# Fitting a nanobody to the nucleotidase SurE

A phenylalanine on a short strand marked the site, beside a helical stretch bearing leucines, lysines and a glutamate. The target was the 5'-nucleotidase SurE from Bacillota, and the binder was a nanobody. Every structure and outcome here was computed, not measured.

The target sequence: MRVLLTNDDGFYAEGLQTLYTHIKELAEVIIVAPDQERSAVGHGITMHHPLRAKVVDENENENTAQWMVNGTPADCVKLALEHLIKNNPPDLIISGINRGPNLGSDVLYSGTVSAAIEGSFYKIPSLATSLAGFTKMDFNPAADFVAKNLLSLKELATDSTLNLNFPCSDKNDNFAGYRGVRFTRMGIRTYRNVIEERKDPRGQIYFWMAGEPISCNQEPDTDIQAVDEGYISVTPLHSDFTDLKFLDKYGNCSNKLSII

The starting nanobody: EVQLVESGGGTVQPGGSLRLSCEVSGTDDPIFQMGWDRQAPGKQRELVATITSKGETLYADSVKGRFAISRDKDKNTVYLEMNNLKPEDTAVYYCDVLLLNPPRAMLTTSWGQGTQVTVSS

A model of the two together, with the target as the first chain:
């Protein structure tokens, strides 16, 4: 089994390296990851500047090669699949483990999720993985879960990109384990104090984009609620944004449209 | 209530063979994955092998080519054939199962009590 690892936080980030350590004993692992953090870039790809890939792993076993790329998480996946490993594609793509959650509408801004969605365009089972938390986060429980369930997660990701969010695990506390795994839908992520107007020393107005997530009542089947309750949230995502319910109501009107 | 009963552990000489079995009972939930973990004294628990409902298998590098996982769907039983056993294979072996609960949209894990495997001359 061949696994392509990438992330949003960069090649040397703890979440990626911890995940690598857990799965390298089970599978052939290839890393293609950004050379530095690319947070909050969404599904950006680099079109007008050259991408550069630098080999990090000097091992003769090319099936376990490691690259840094001066691009977005999506660029890393695209470059890997179109060129670096084109003739020997992975069986599974894993983006993460991201420092911080990617829940609800935040998914639309996530480089972690975008890398996984990029993989699904190539019909490869793809996972986005994120660890909720603040400081002194422990990635080992989340990495262990992914490693132990590689085959099951690959199977579940056959027709959908999976967005996994893990409840916080703290190095300073006794982690009691996850309460279980829930299949969820995206909740609504709400923030306060999103835009703050300020003046510079010359009196010119500028704006600071900030804000903190606020807790609000969520439906019990959402990703936000599952993580708040100590469950691993698995949200199946479609890369096709088509609203099929709209088409079910109005789309089978071809005879009506030809009359009109 | 889910019950996992392991059997087939024991003491063997280096190069010997054992066959572990684990029967899952007490549930109507579909079994999504079955597997074996092990824990040696003073070590962390580690994955040995897994098998999916479709029959795909995954092995830790330390046991590849020596161990074989298989299942009998009719009996909800998983087997681990362990060949060419080494002293470092000495551990408590735990059966595990991943269950799907469609009404709750959940997956749950259950573990057996473990069976001792000892490889010594």
């Amino acid at each position: 089994m061949r696994v392509l690892l990438t992330n949003d936080d960069g090649f040397y980030a703890e979440g990626l390296q911890t995940l690598y350590t857990h799965i390298k004993e089970l599978a052939e692992v290839i890393i293609v990851a950004p050379d530095q953090e690319r947070s909050a870039v969404g599904h950006g790809i680099t079109m007008h500047h050259p991408l550069r890939a630098k080999v990090v792993d000097e091992n003769e076993n090319e099936n376990t090669a490691q690259w840094m790329v001066n691009g977005t998480p999506a660029d890393c996946v695209k470059l890997a699949l179109e060129h670096l490993i084109k003739n020997n594609p992975p069986d599974l793509i894993i983006s993460g483990i991201n420092r911080g959650p990617n829940l609800g509408s935040d998914v639309l801004y996530s480089g972690t999720v975008s890398a996984a969605i990029e993989g699904s365009f190539y019909k490869i089972p793809s996972l986005a993985t994120s660890l909720a938390g603040f400081t002194k986060m422990d990635f080992n429980p989340a990495a262990d879960f992914v490693a132990k369930n590689l085959l099951s997660l690959k199977e579940l990701a056959t027709d959908s990109t999976l967005n996994l969010n893990f409840p916080c695990s703290d190095k300073n506390d006794n982690f009691a384990g996850y309460r279980g795994v829930r299949f969820t839908r995206m909740g609504i992520r709400t923030y306060r104090n999103v835009i703050e107007e300020r003046k510079d020393p010359r009196g010119q107005i500028y704006f600071w984009m900030a804000g903190e997530p606020i807790s609000c009542n969520q439906e019990p089947d959402t990703d936000i609620q599952a993580v708040d309750e100590g469950y691993i949230s698995v949200t199946p995502l479609h890369s096709d944004f088509t609203d099929l319910k709209f088409l079910d109501k109005y789309g089978n009107c071809s005879n009506k449209l030809s009359i009109i | 209530e889910v019950q996992l009963v392991e059997s087939g552990g024991g003491t063997v000489q280096p190069g010997g063979s054992l066959r572990l079995s684990c029967e899952v009972s007490g549930t109507d939930d579909p079994i999504f994955q079955m597997g074996w973990d092990r824990q040696a004294p003073g070590k962390q628990r580690e994955l040995v092998a897994t098998i999916t409902s479709k029959g795909e298998t995954l092995y830790a590098d330390s046991v590849k080519g020596r161990f074989a996982i298989s299942r009998d769907k009719d009996k909800n039983t998983v087997y681990l054939e362990m060949n060419n056993l080494k002293p470092e294979d000495t551990a408590v072996y735990y059966c595990d199962v991943l269950l799907l609960n469609p009404p709750r949209a959940m997956l749950t894990t259950s573990w057996g009590q473990g069976t001792q495997v000892t490889v010594s001359s």

Numbering ran sequentially along each chain, following no antibody scheme. Each mutant was made from the best design so far, the reference, and compared with it. Replaced residues always belonged to the binder, and the residues they touched to the target.

## 1. Positions 57 and 107

The first mutant carried asparagine in place of Thr57, which grazed Leu151, and phenylalanine in place of Leu107, which lay against Val181 and Phe183 and shared a backbone hydrogen bond with Val181. It was dropped, predicted to bind far worse. No reliable complex emerged; perhaps the rigid ring fitted poorly beside the strand.

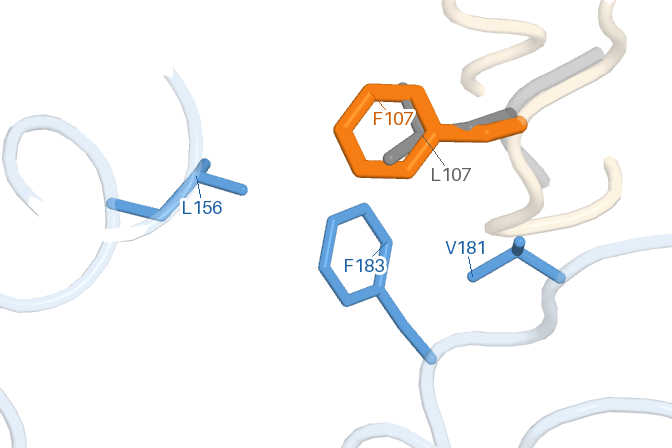
Phenylalanine (orange) in place of Leu107 (gray), with target Leu156, Val181 and Phe183 (blue). Throughout, dashed lines are the polar contacts of just the one model drawn; a bond that most other predictions lack is treated as absent in the text.

## 2. Positions 56 and 57

Next came isoleucine in place of Glu56, the salt-bridge partner of Lys154, and serine in place of Thr57, at the fringe of Leu151. This mutant was expected to bind much worse. Its placement was uncertain, and losing the charge pair was a plausible cause.

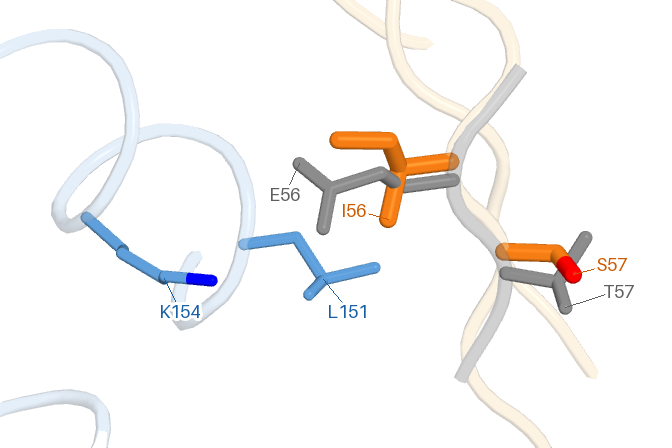
Isoleucine and serine in place of Glu56 and Thr57, with target Leu151 and Lys154.

## 3. Positions 54 and 98

Phenylalanine went in place of Lys54, which rested on Glu155, and valine in place of Leu98, which brushed Asn149 and Ser152. The modelled association was far weaker than in the reference. No dependable pose appeared, though removing a positive charge beside a glutamate may have hurt.

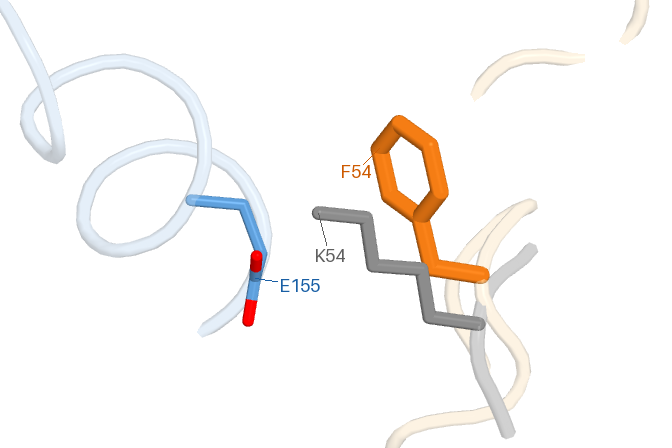
Phenylalanine in place of Lys54, with target Glu155.

## 4. Positions 98 and 107

This mutant had methionine in place of Leu98, near Asn149 and Ser152, and lysine in place of Leu107, against Val181 and Phe183. Predicted binding deteriorated sharply. The new contacts were unresolved, but burying a charge among those nonpolar residues would likely have been costly.

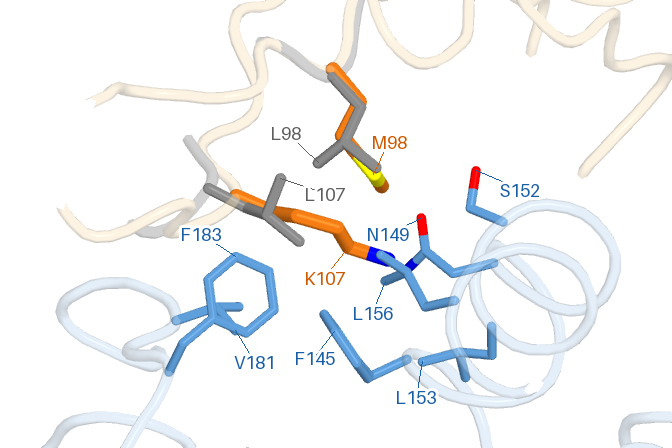
Methionine and lysine in place of Leu98 and Leu107, overlaid on the reference pose near target Ser152, Val181 and Phe183.

## 5. Positions 98 and 107 again

At the same two contacts came tyrosine in place of Leu98 and valine in place of Leu107. The computed grip loosened greatly, leaving no settled pose. Valine may have been too short, or tyrosine too bulky.

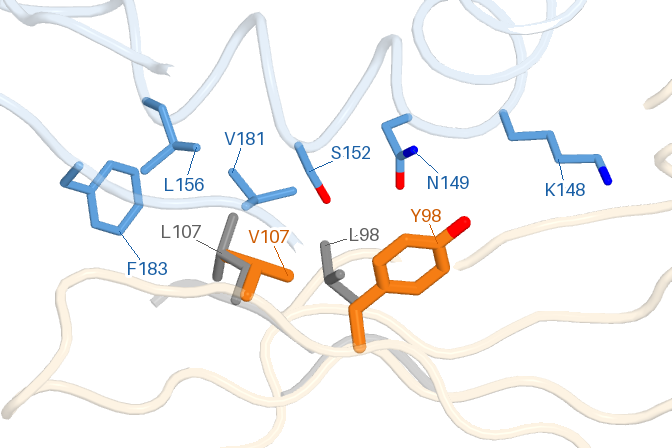
Tyrosine and valine in place of Leu98 and Leu107, overlaid on the reference pose near target Asn149, Ser152 and Val181.

## 6. Positions 50 and 59

Histidine stood in place of Thr50, which skimmed Lys148 and Leu151, and asparagine in place of Tyr59, which skimmed Glu25 and Leu26. The mutant was discarded for far poorer predicted binding. It could not be placed confidently, and such faint original contacts did not explain why.

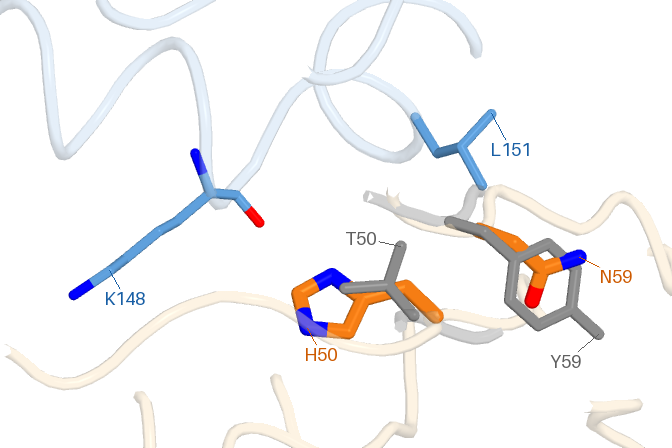
Histidine and asparagine in place of Thr50 and Tyr59, with target Lys148 and Leu151.

## 7. Positions 52 and 105

Lysine went in place of Thr52, which leaned on Leu151, and leucine in place of Ala105, which met Phe183 through packing and a backbone hydrogen bond. The mutant was predicted to bind much worse, with no clear pose. The added charge may have been unwelcome near the target's Leu151 and Lys154.

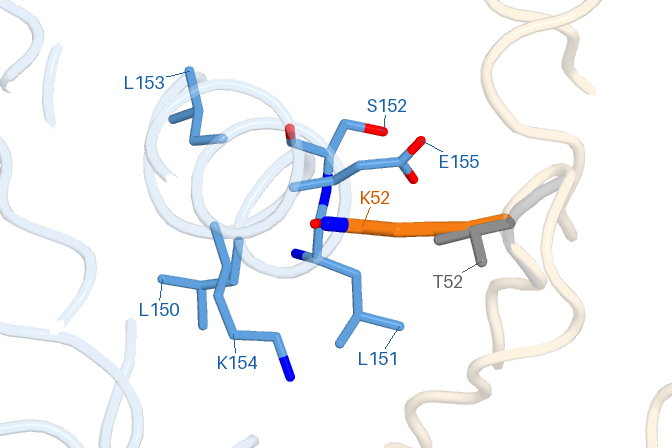
Lysine in place of Thr52, overlaid on the reference pose near target Leu151, Lys154 and Glu155.

## 8. Positions 33 and 58

Histidine came in place of Gln33, hydrogen-bonded to Ser152 and the Lys148 backbone, and valine in place of Leu58, nestled among Met1, Leu26, Leu150 and Leu151. The computed attachment was far weaker than the reference's, and its geometry uncertain. Either disturbed hydrogen bonds or an underfilled hydrophobic patch could have been responsible.

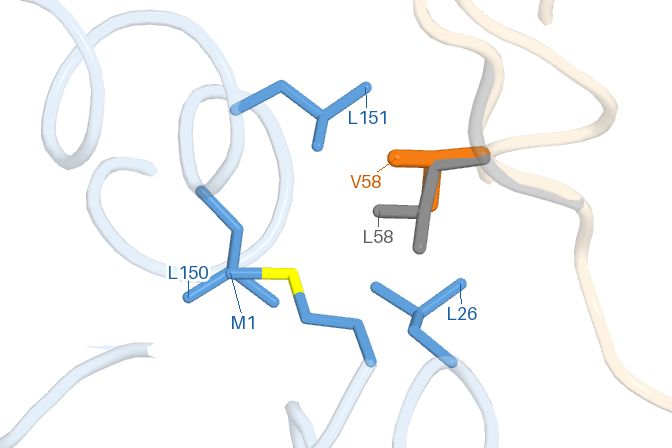
Valine in place of Leu58, overlaid on the reference pose among target Met1, Leu26, Leu150 and Leu151.

## 9. Positions 54 and 59

Tyrosine stood in place of Lys54, against Glu155, and leucine in place of Tyr59, which hardly reached Glu25 and Leu26. Modelled binding deteriorated severely, without a credible pose. Both aromatic replacements at 54 had now fared badly, suggesting that the lysine mattered, although neither came alone.

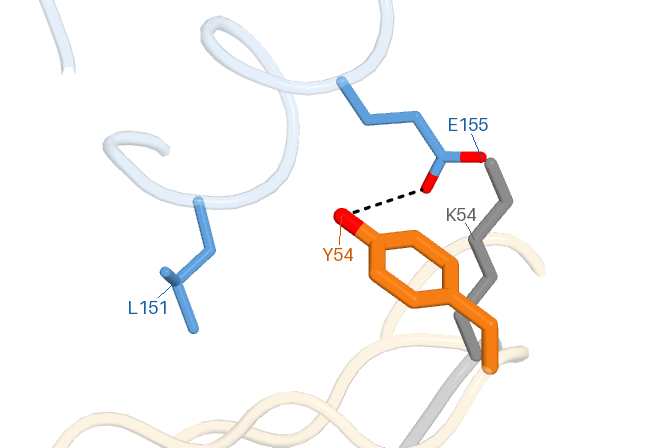
Tyrosine in place of Lys54, with target Leu151 and Glu155.

## 10. Positions 58 and 106

Valine in place of Leu58, in the hydrophobic patch around Leu150, was paired with tyrosine in place of Met106, which lay on Tyr231. The predicted grip slackened greatly, and no trustworthy complex formed. Suspicion fell again on the shorter valine, without proof.

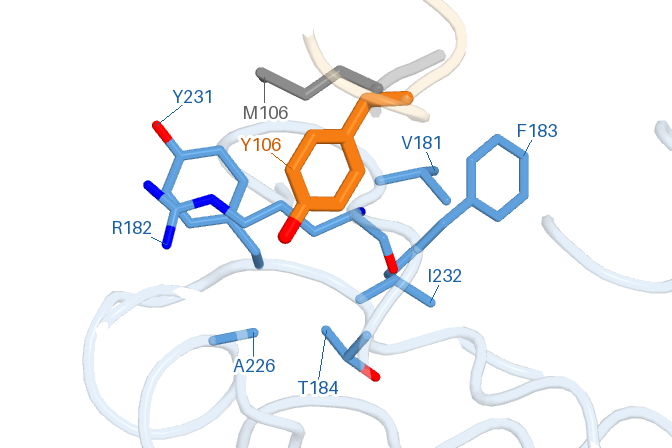
Tyrosine in place of Met106, overlaid on the reference pose near target Arg182 and Tyr231.

## 11. Positions 52 and 107

Serine went in place of Thr52, on Leu151, and methionine in place of Leu107, on Val181 and Phe183. This was a keeper, predicted to bind better, and it became the reference.

Met107 preserved the strand contacts and backbone bond while also reaching the target's Leu156, plausibly because its chain was longer and more flexible. Ser52 only grazed Leu151 and Glu155. Elsewhere, the binder's Ser53 gained a hydrogen bond to Glu155, and its Ala105 lost packing against Phe183. Neither replacement could be credited alone.

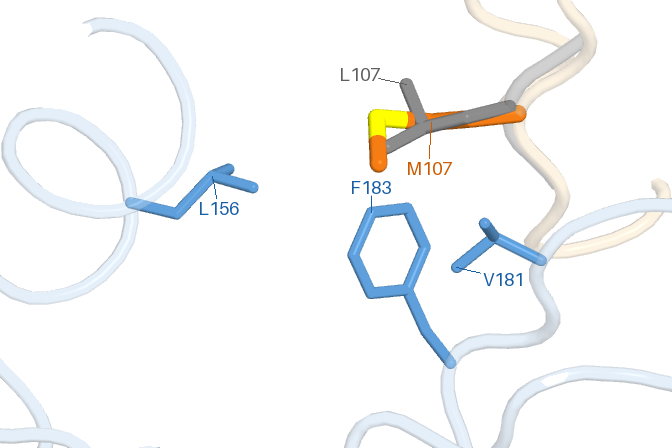
Methionine in place of Leu107, with target Leu156, Val181 and Phe183.

## 12. Positions 32 and 107

Threonine came in place of Phe32, which covered Ser152, Glu155 and Leu156, and isoleucine in place of Met107, which spanned Leu156, Val181 and Phe183. The mutant was expected to bind far worse. Thr32 offered only a hydrogen bond to Ser152, while Ile107 held the strand but missed Leu156. Losing helix packing from both positions probably explained the decline.

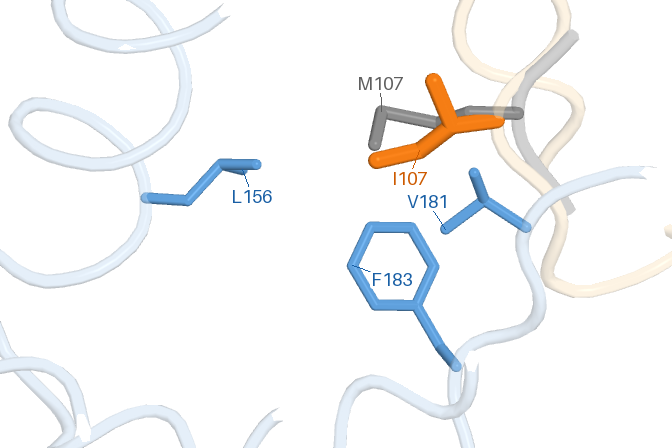
Isoleucine in place of Met107, with target Leu156, Val181 and Phe183.

## 13. Positions 57 and 107 again

Valine stood in place of both Thr57, at the edge of Leu151, and Met107, between Leu156 and the strand. The modelled association was much weaker than in the reference, with no reliable pose. Insufficient reach at 107 again seemed a reasonable explanation.

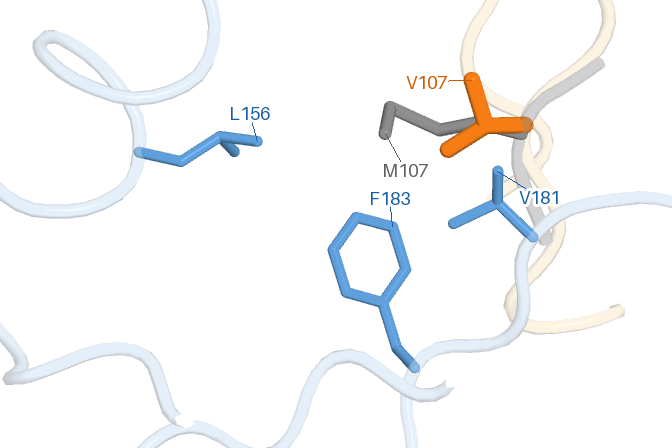
Valine in place of Met107, with target Leu156, Val181 and Phe183.

## 14. Positions 32 and 52

Methionine went in place of Phe32, over Ser152, Glu155 and Leu156, and threonine returned in place of Ser52, which lightly touched Leu151 and Glu155. Predicted binding improved, making this the new reference.

Met32 retained all three partners, and Thr52 settled against Leu151 again, presumably through its methyl group. The target's Glu155 traded its hydrogen bond with binder Ser53 for a salt bridge with binder Lys54. Restored packing and the charge pair may both have helped.

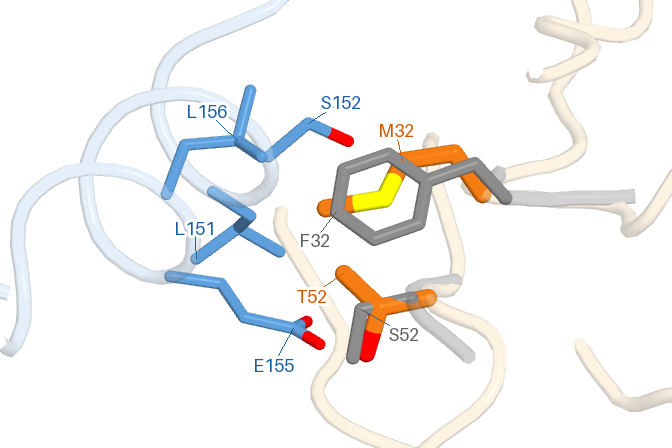
Methionine and threonine in place of Phe32 and Ser52, with target Leu151, Ser152, Glu155 and Leu156.

## 15. Positions 100 and 105

Phenylalanine came in place of Leu100, which pressed on Phe183, and leucine in place of Ala105, backbone-bonded to the same residue. The computed grip neither tightened nor loosened appreciably, so the reference stayed. Both newcomers contacted Phe183 and the backbone bond survived, but the binder's Met32 lost packing with Ser152 and Glu155, perhaps cancelling any gain. Tolerance of Leu105 here pointed toward Lys52 as the seventh mutant's problem.

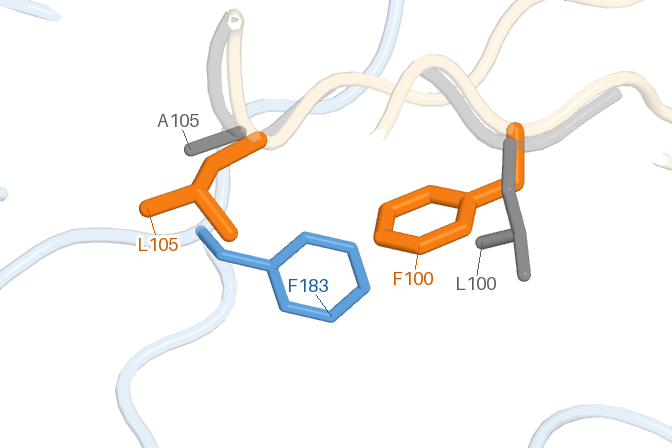
Phenylalanine and leucine in place of Leu100 and Ala105, with target Phe183.

## 16. Positions 33 and 100

Serine stood in place of Gln33, by now hydrogen-bonded to Asn149, Ser152 and the Lys148 backbone, and alanine in place of Leu100, on Phe183. The mutant was dropped for far worse predicted binding. Ser33 reached only Ser152, and Ala100 made no lasting contact. The binder's Asp96 also lost a salt bridge to Lys148, and its Met32 came away from Ser152 and Glu155. The smaller side chains apparently fell short.

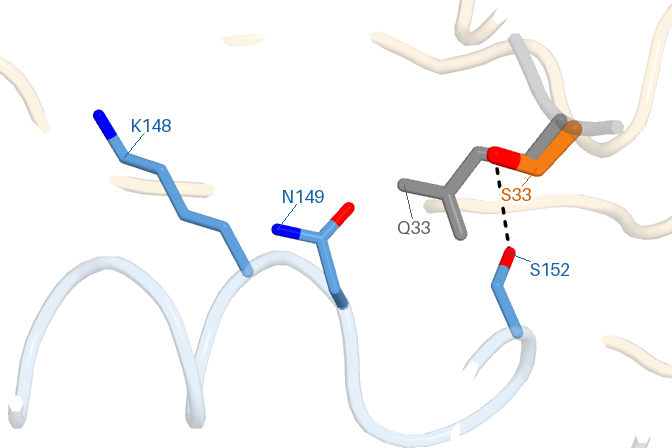
Serine in place of Gln33, with target Lys148, Asn149 and Ser152.

## 17. Positions 52 and 106

Histidine went in place of Thr52, on Leu151, and glutamate in place of Met106, on Tyr231. The mutant was predicted to bind about equally and was not carried forward. His52 touched Leu151, Ser152 and Glu155, while Glu106 exchanged Tyr231 for packing and a salt bridge with Arg182. The binder's Met32 again lost Ser152 and Glu155, so gains and losses may have balanced.

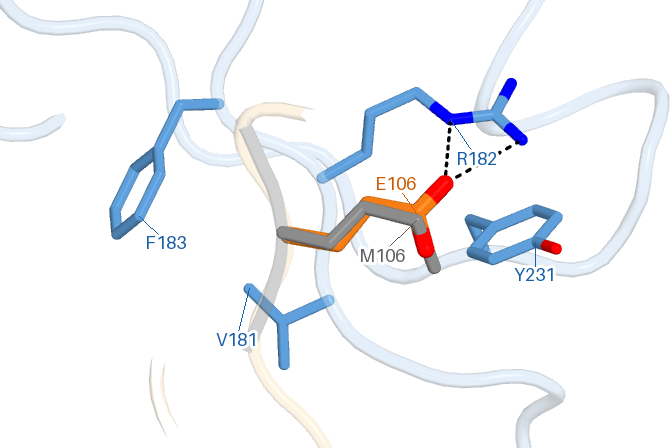
Glutamate in place of Met106, with target Arg182 and Tyr231.

## What the target asked of a binder

The best design was the fourteenth mutant, predicted to bind far better than the start. It differed only by methionine in place of both Phe32 and Leu107.

Its sequence: EVQLVESGGGTVQPGGSLRLSCEVSGTDDPIMQMGWDRQAPGKQRELVATITSKGETLYADSVKGRFAISRDKDKNTVYLEMNNLKPEDTAVYYCDVLLLNPPRAMMTTSWGQGTQVTVSS

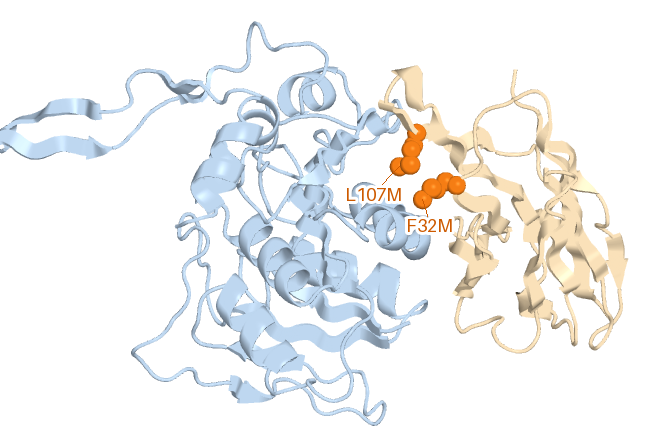
The final complex, with the target pale blue, the binder pale orange and side chains differing from the start as orange spheres.

The predictions favored a binder that held strand and helix together. In CDR3, the backbones of 105 and 107 paired with the target's Phe183 and Val181, a large hydrophobic residue at 100 covered Phe183, and flexible methionines at 32 and 107 converged on Leu156. Leucine at 58 occupied the patch around the target's Leu150.

Along the helix, the favored design kept glutamine at 33 for its hydrogen bonds. It also matched charges: the binder's Asp37 and Asp96 to Lys148, its Glu56 to Lys154, and its Lys54 to Glu155. Binder positions 52, 105 and 106 allowed some variety.

The predictions disfavored beta-branched, aromatic or positively charged residues at 107, small ones at 32, 33, 58 or 100, and loss of charge at 54 or 56. Because replacements always came in pairs, each of these preferences remained an inference.